# Side-chain replacements in a minibinder for a Burkholderiales peptidase-domain protein

The site posed a problem of mixed chemistry. Its aromatic and aliphatic side chains lay among exposed backbone groups and charged loops, so a binder had to cover nonpolar surface without stranding polar groups away from water. The target was a peptidase S24/S26A/S26B/S26C domain-containing protein from Burkholderiales, and the starting design was a helical minibinder of 63 residues.

Target sequence: MVFKHMEAVPMLNKYEGLNLPIVQACQNAANSVPVIDLKFAAKQFSNYQQADTFDHVVLPAHLHASEGYFVARVEGDSMNKRIPPGAWCLFHFNPQGTRNGKIVVVQHRRISDPELGGQYTIKRYKSEKHFGENGVVNSVIVLKPESTNDKHEAIVLSAEDADEMLVVAEFLTVI

Starting design: MSLLDRAERLSASTDNPLFRAALRLARRIRRNGADEDDIEEVFFLMNLGLAYRSWQRAQRRAR

The predicted pose of the binder on its target:
Amino acid sequence: MVFKHMEAVPMLNKYEGLNLPIVQACQNAANSVPVIDLKFAAKQFSNYQQADTFDHVVLPAHLHASEGYFVARVEGDSMNKRIPPGAWCLFHFNPQGTRNGKIVVVQHRRISDPELGGQYTIKRYKSEKHFGENGVVNSVIVLKPESTNDKHEAIVLSAEDADEMLVVAEFLTVI
Amino acid sequence: MSLLDRAERLSASTDNPLFRAALRLARRIRRNGADEDDIEEVFFLMNLGLAYRSWQRAQRRAR
């Protein structure tokens, strides 16, 4: 792919549905955050990506850019009761605090195909307690879809499996 | 260049939590060995860290 051909391609709507100003990072626009393609983030890393090639988007006035915020498009339908497929959403990197009840971007190697790349899922995070015999309490993490498509199933992780899970971002809102 | 070398160079370029997480994971992989899935986790963290760094640098230019 050559840059001259890519320049002609930017007239194509890679930001279709994102009805907000797209700026380059060097423009230093107020109230702006990076735009990330989550589909490609897990598949590859190249040296030229170290040159800050990310576009930024200016958030609507009722939202306030903060450290660790980014915008990405959600293309799947596993959360379509809350996130319409194709919607642009605001996320927070490396969330702090409680995760229970939040919608999260999760990477877990046992639920990903290493040859597909893009090893992430978006689900509602639930921490549930199960009582075993003799009253022993076991905690599990349940990653729940919220979808009208019943092909999506909850992912149940034991405490051992949950140690191999990486919560990389929290969903904040649809833009 | 090794995965650890890449994570070290990124972490030296700026301090952010995603680069620190990538470096921690890359160090664990060096010590314990890894499969290909571990490598993709580091890639994900590094790419997200680059997006975070883009924001940090834009804030410094706005000054």
């Amino acid at each position: 792919m050559v840059f001259k051909h890519m320049e002609a391609v930017p007239m194509l709507n890679k930001y279709e549905g994102l009805n907000l100003p797209i700026v380059q990072a060097c423009q230093n626009a107020a109230n702006s955050v990076p735009v990330i393609d989550l589909k490609f983030a897990a598949k590859q890393f190249s040296n030229y990506q170290q040159a800050d090639t990310f576009d930024h988007v200016v958030l609507p006035a009722h939202l306030h850019a903060s450290e660790g915020y980014f915008v990405a498009r959600v293309e799947g339908d596993s959360m379509n009761k809350r996130i319409p497929p194709g919607a642009w959403c605001l996320f927070h990197f490396n969330p702090q605090g409680t995760r229970n009840g939040k919608i999260v971007v999760v990477q877990h190697r046992r639920i990903s195909d290493p040859e597909l790349g893009g090893q992430y899922t978006i689900k509602r995070y639930k921490s549930e307690k199960h009582f075993g015999e003799n009253g022993v309490v076991n905690s599990v993490i349940v990653l729940k879809p919220e979808s009208t498509n019943d092909k999506h199933e909850a992912i149940v992780l034991s405490a051992e499996d949950a140690d191999e899970m990486l919560v990389v971002a929290e969903f904040l809102t649809v833009i | 260049m090794s995965l650890l070398d890449r994570a070290e160079r990124l972490s030296a370029s700026t301090d952010n939590p995603l680069f620190r997480a990538a470096l921690r994971l890359a160090r664990r992989i060096r010590r314990n060995g890894a499969d290909e899935d571990d490598i993709e986790e580091v890639f994900f963290l590094m790419n997200l860290g680059l997006a975070y760094r883009s924001w940090q640098r834009a804030q410094r230019r706005a000054r």

All structures and effects described here were predicted computationally and remain unverified by experiment.

## The flanks of the main helix and the helix 2 contact

The binder met the target mainly through helix 3, where the first mutant had glutamate in place of Asp37. With this replacement applied, predicted binding was maintained. Aspartate had only grazed the target's Arg109 and Gln119, whereas the longer glutamate rested against Gln119, and binder Glu41 gained a hydrogen bond to target Gln107. These additions brought no evident advantage, and Asp37 was kept.

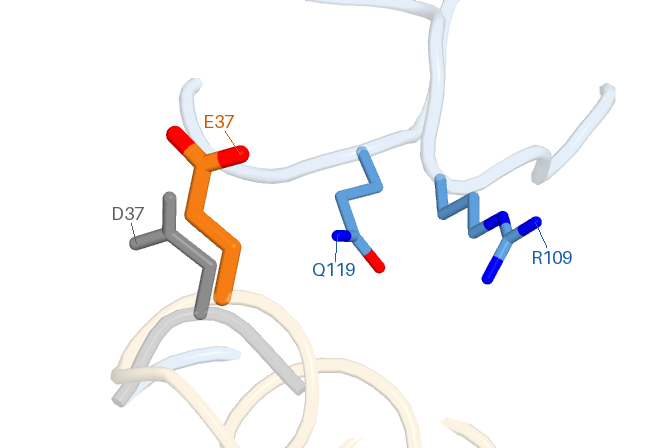
Glutamate (orange) in place of Asp37 (gray), with target Arg109 and Gln119 in blue and the earlier binder overlaid on the new pose. In every panel, a dashed line is a polar contact in that particular model; the discussion ignores those that don't recur across predictions.

A mutant with lysine in place of Arg53, also in helix 3, was built from the best design so far. It was modelled as neither stronger nor weaker. Lysine and binder Ser54 both settled against target Ala51, the serine also bonding to its backbone, but binder Trp55 lost its hydrogen bond to the backbone of target Ser32. The changes may have cancelled, and Arg53 stayed.

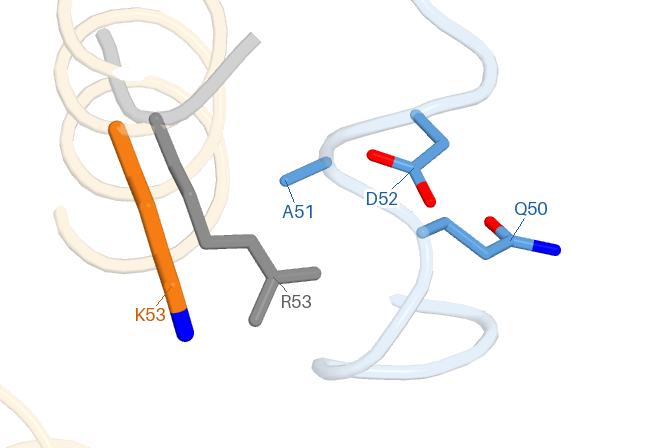
Lysine in place of Arg53, beside target Gln50, Ala51 and Asp52.

If tested, tyrosine in place of Leu18 was expected to come out behind the best design so far. Leucine, in helix 2, had lain against target Phe93, and the mutant could not be placed reliably on the target. The larger ring may have been too bulky there.

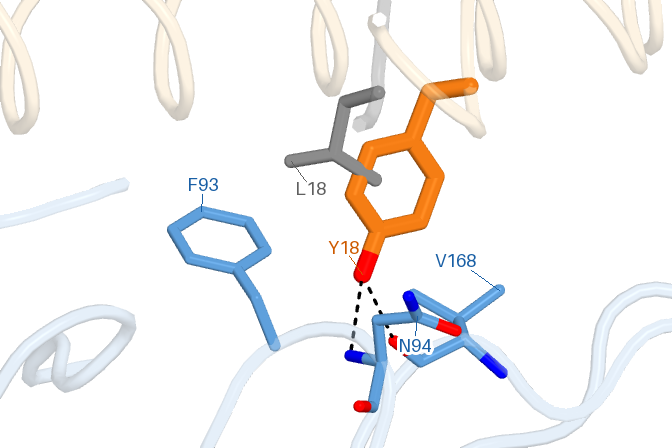
Tyrosine in place of Leu18, with target Phe93, Asn94 and Val168.

With leucine in place of Arg61, near the end of helix 3, computed binding was essentially unchanged. Arginine had touched target Asn28, while leucine found no lasting partner. That contact therefore seemed dispensable, although the replacement was not adopted.

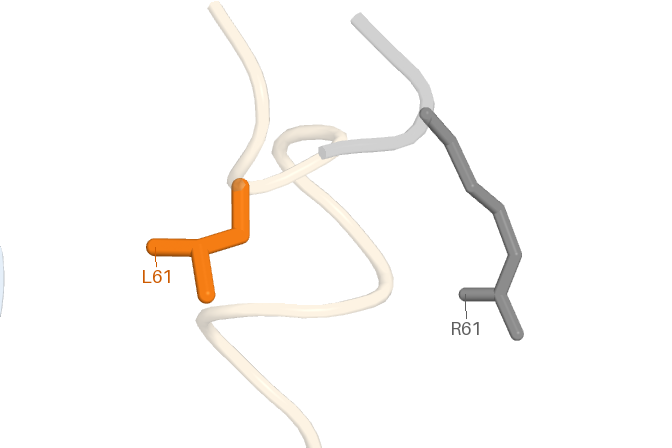
Leucine in place of Arg61, with the earlier binder overlaid on the new pose and no target residue near enough to draw.

## The nonpolar surface from target Phe45 to Phe93

The next mutant carried tyrosine in place of Leu50 and was predicted to be the weaker binder. This helix 3 leucine had fitted against target Phe45 and Phe54, and no dependable binding arrangement emerged with tyrosine. A rigid ring ending in a hydroxyl probably suited those phenylalanines less well than a smaller aliphatic group.

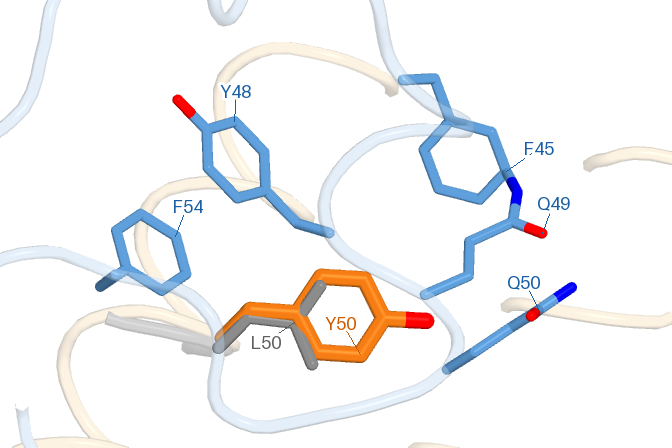
Tyrosine in place of Leu50, near target Phe45, Tyr48 and Phe54.

In a test, leucine in place of Met46 would be expected to finish level with the best design so far. Both side chains reached from helix 3 to target Phe45, suggesting that either could supply the nonpolar contact. Binder Asp38 lost its salt bridge to target Arg109 without apparent net cost, and Met46 was retained.

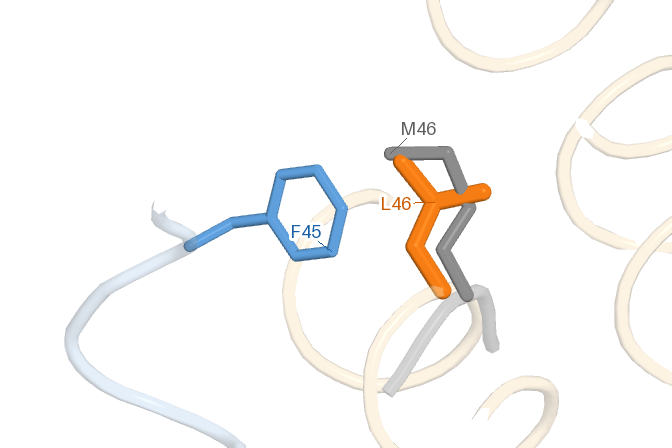
Leucine in place of Met46, beside target Phe45.

With proline in place of Asn47, in the middle of the binder's helix 3, predicted binding was reduced. Asparagine had hydrogen-bonded to the backbone of target Ala41 and Gln44 while touching Ala41 and Phe45. The mutant's position on the target was uncertain. Proline cannot donate a hydrogen bond and tends to kink helices, and either property could explain the loss.

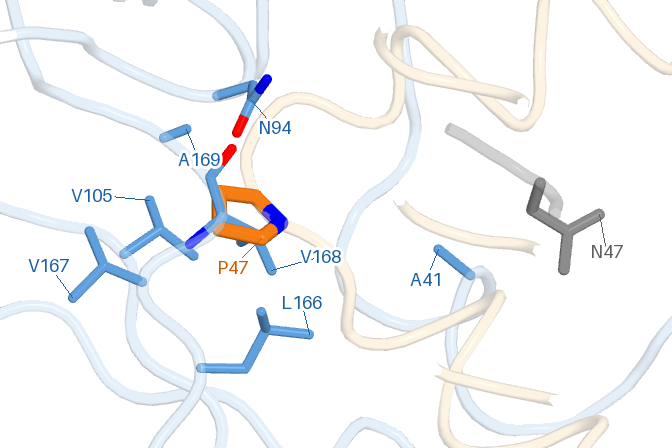
Proline in place of Asn47, overlaid on the earlier design's pose, with target residues including Ala41, Leu166 and Val168.

A mutant with asparagine in place of Phe43, one turn earlier, was computed to bind about as well as the best design so far. Phenylalanine had covered target Gln44 and Phe45, and asparagine still reached Phe45. An aromatic ring thus appeared unnecessary, but with nothing gained, Phe43 remained.

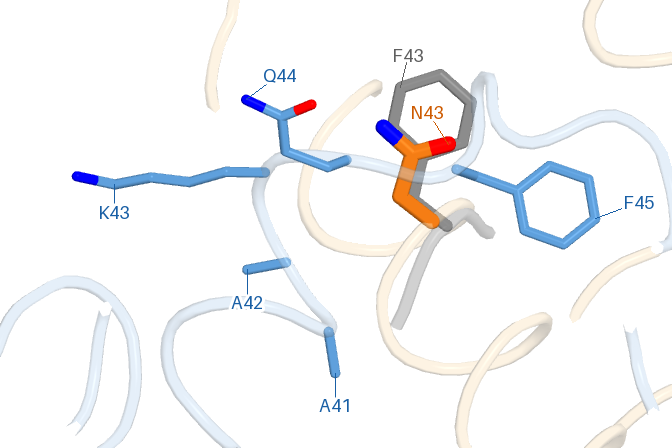
Asparagine in place of Phe43, alongside the target segment from Ala41 to Phe45.

Glutamate in place of both Leu18 and Leu45 was combined with leucine in place of Gln56. If tested, this mutant was expected to trail the best design so far. The original leucines had contacted target Phe93 and Leu166, respectively, while Gln56 scarcely reached target Glu67. The mutant had no well-defined binding mode. Putting charges against nonpolar surface was a plausible cause, but no single replacement could be blamed.

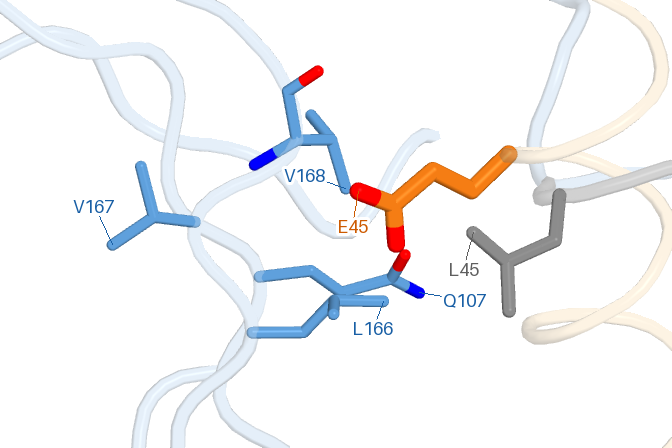
Glutamate in place of Leu45, overlaid on the earlier design's pose, with target Gln107, Leu166, Val167 and Val168.

With glutamine in place of the binder's Asn47, modelled binding fell. The amide that had bonded to the backbone of target Ala41 and Gln44 was preserved, yet no trustworthy pose was found. The extra methylene may have made the side chain too long for so close an approach.

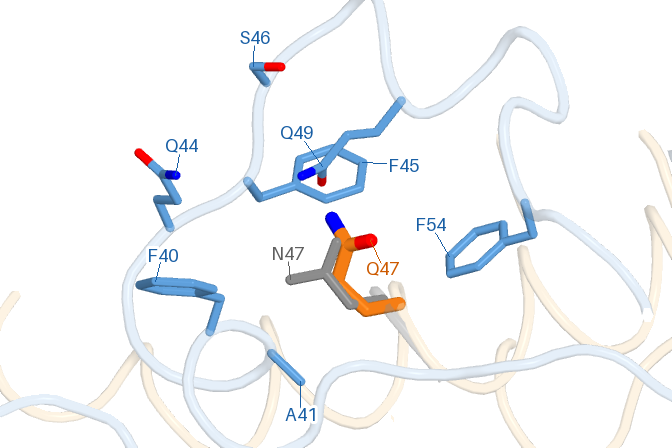
Glutamine in place of Asn47, overlaid on the earlier design's pose, near target Ala41, Gln44, Phe45 and Phe54.

A mutant with proline in place of Leu18 was built from the best design so far, still the starting sequence. It was predicted to be the stronger binder. Proline kept the contact with target Phe93, although binder Tyr52 lost its own. Binder Leu48 now reached target Phe70, and the backbone of binder Ala62 hydrogen-bonded to target Asn28. Taken with the tyrosine result, this suggested a preference for a compact nonpolar residue. Pro18 was carried forward.

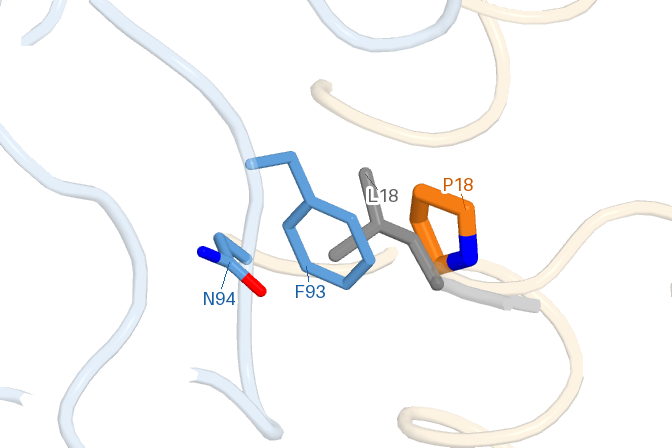
Proline in place of Leu18, beside target Phe93 and Asn94.

## The centre of the interface around target Ala41

Put to a test, asparagine in place of Phe44 was expected to fall far behind the best design so far. This helix 3 ring had nestled among target Leu38, Ala41, Ala42, Gln107, Tyr120 and Val168, with a backbone-to-backbone hydrogen bond to Ala41. The mutant could not be positioned with confidence. A small polar amide probably left this largely nonpolar pocket unfilled.

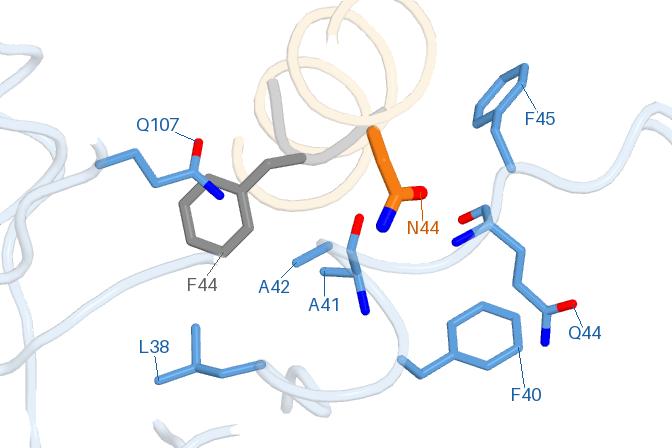
Asparagine in place of Phe44, overlaid on the earlier design's pose, near target Leu38, Ala41, Ala42 and Gln107.

With threonine in place of the binder's Asn47, predicted binding was greatly enhanced. Threonine kept the hydrogen bond to the backbone of target Ala41, gave up the one to Gln44, and added contact with target Phe54. Elsewhere, binder Ala7 met target Phe45 and binder Arg53 formed a salt bridge with target Asp52. Binder Arg6 lost a hydrogen bond to the target's own Asn47, and binder Phe43 left target Lys43 and Gln44. Unlike proline or glutamine, threonine offers both a donor and a methyl group at short reach, which plausibly matched backbone lying beside an aromatic ring. Thr47 was adopted.

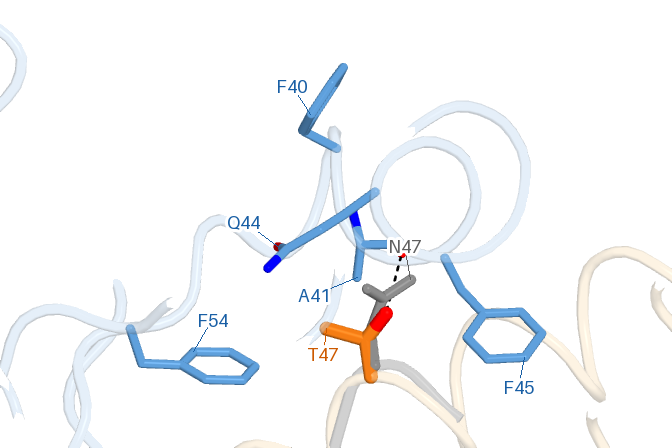
Threonine in place of Asn47, near target Ala41, Gln44, Phe45 and Phe54.

The next mutant combined methionine in place of Phe43, histidine in place of Phe44 and glutamate in place of Gln56. It was modelled as a much weaker binder. Methionine kept target Ala42 and Phe45 but lost Ser46. Histidine hydrogen-bonded to target Tyr120 and the Ala42 backbone but no longer touched Leu38 or Val168. Glutamate exchanged a hydrogen bond to target Glu67 for a close approach of like charges. Poorer pocket filling and repulsion may both have outweighed new contacts from binder Arg6 and Arg61, although their effects were not separated.

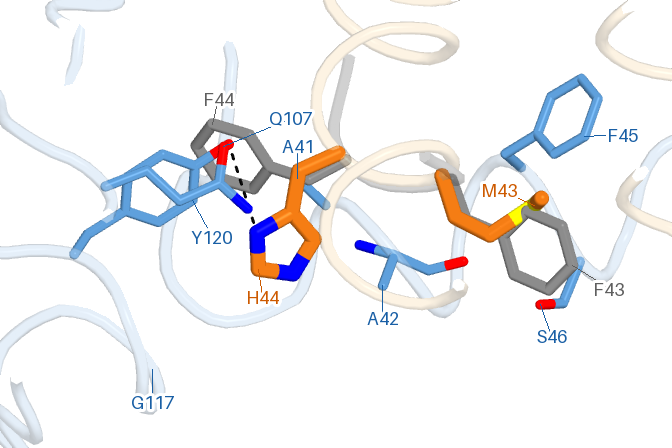
Histidine in place of Phe44 and methionine in place of Phe43, near target Ala41, Ala42, Phe45 and Tyr120.

## The target loops and the rim of the interface

Valine in place of Ala26 and tyrosine in place of Ile29, both in helix 2, accompanied glutamine in place of Glu41 in helix 3. If tested, this mutant was expected to come out ahead of the best design so far. Position 26 still had no steady target contact, and Tyr29 only brushed target Arg109. Gln41 stayed against target Gln107 and added a hydrogen bond to the backbone of target His108, perhaps because an amide can donate where a carboxylate cannot. Binder Phe44 gained contact with target Gln119, while binder Arg61 left target Cys26. All three replacements were carried forward, with their individual contributions unresolved.

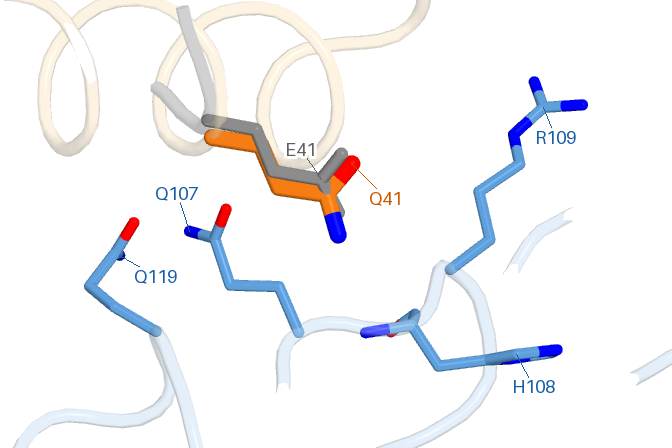
Glutamine in place of Glu41, with target Gln107, His108, Arg109 and Gln119.

With arginine in place of Ala62, at the end of helix 3, computed binding was sharply reduced. Alanine had made only glancing contact with target Asn28, and the mutant yielded no reliable pose. So slight a contact did not explain so large a loss.

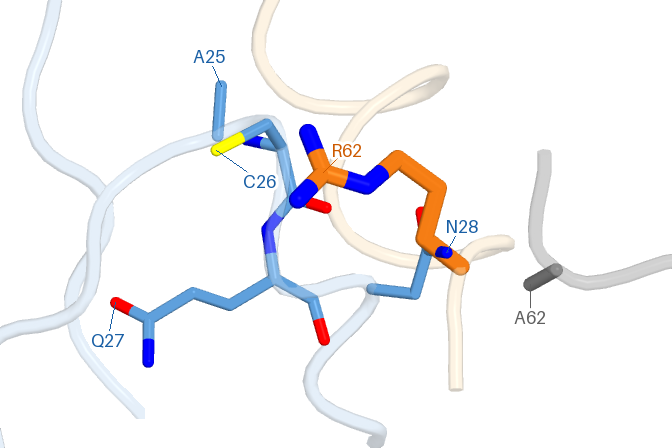
Arginine in place of Ala62, overlaid on the earlier design's pose, with target Ala25 through Asn28.

A mutant with isoleucine in place of Phe43 was predicted to bind more weakly than the best design so far. Both residues touched target Ala42 and Phe45, but binder Glu40, Arg53 and Trp55 lost their respective interactions with target Gln119, Asp52 and His56. Since asparagine had been tolerated, branching next to the backbone at this position was a likelier cause than loss of the ring.

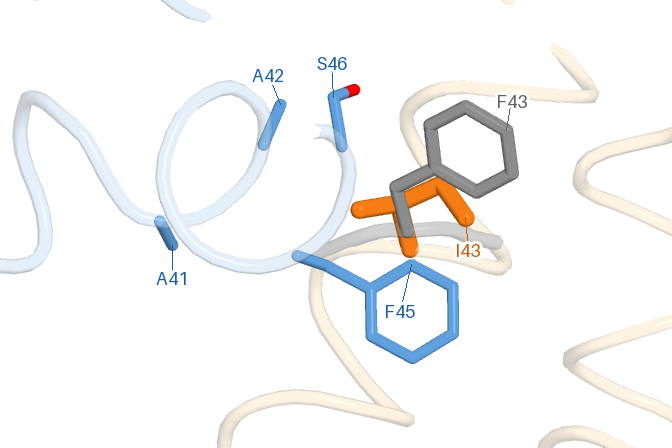
Isoleucine in place of Phe43, with target Ala41, Ala42, Phe45 and Ser46.

If tested, arginine in place of Phe43 was expected to draw level with the best design so far. Arginine preserved the contacts with target Ala42 and Phe45, presumably through its aliphatic stem. Binder Leu3, Asp35 and Asp37 engaged target Phe45, Arg109 and Gln119, respectively, while binder Glu40 and Phe44 released Gln119 and binder Ala51 left target Pro34. The exchanges appeared to balance, and Phe43 was kept.

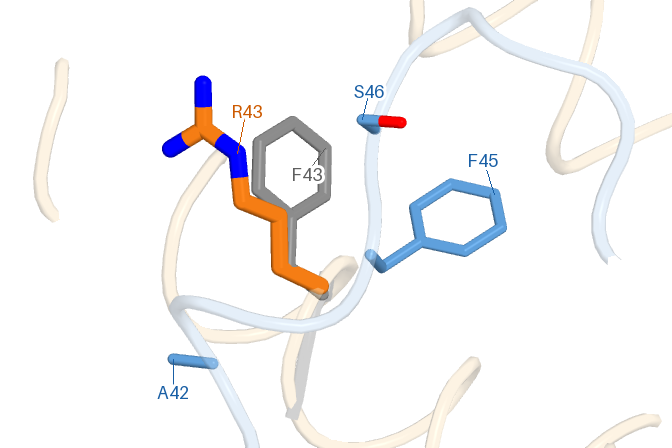
Arginine in place of Phe43, with target Ala42, Phe45 and Ser46.

## The interface as a whole

The best design overall carried Pro18, Val26, Tyr29, Gln41 and Thr47. Its interface was modelled with confidence, and its predicted binding was far better than that of the starting design.

Final design: MSLLDRAERLSASTDNPPFRAALRLVRRYRRNGADEDDIEQVFFLMTLGLAYRSWQRAQRRAR

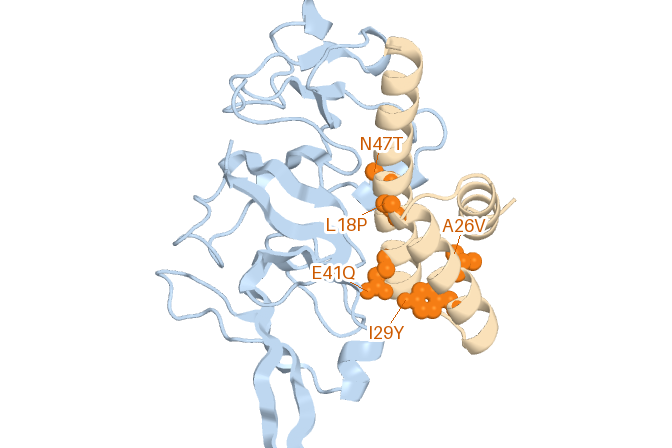
The final complex, with the target in pale blue, the binder in pale orange and side chains that differ from the start as orange spheres.

The predictions favored a binder anchored through helix 3, with a large nonpolar ring at position 44 against target Leu38, Tyr120 and Val168. At position 47 they favored threonine, a short donor able to reach both the backbone of target Ala41 and the ring of target Phe54. Leucine at position 50 suited target Phe45 and Phe54, and compact proline at position 18 suited target Phe93. Neutral amides at positions 41 and 56 and leucine at 45 were supported only by combined replacements. Binder Leu48, Tyr52 and Trp55 also lined the interface but were never varied.

Binder positions 37, 46, 53 and 61 tolerated the replacements tried, and position 43 accepted asparagine or arginine but not isoleucine. The predictions disfavored tyrosine at 18 or 50, proline or glutamine at 47, a small polar residue at 44 and arginine at 62. More tentatively, they also disfavored negative charge facing the target's nonpolar surface or its Glu67.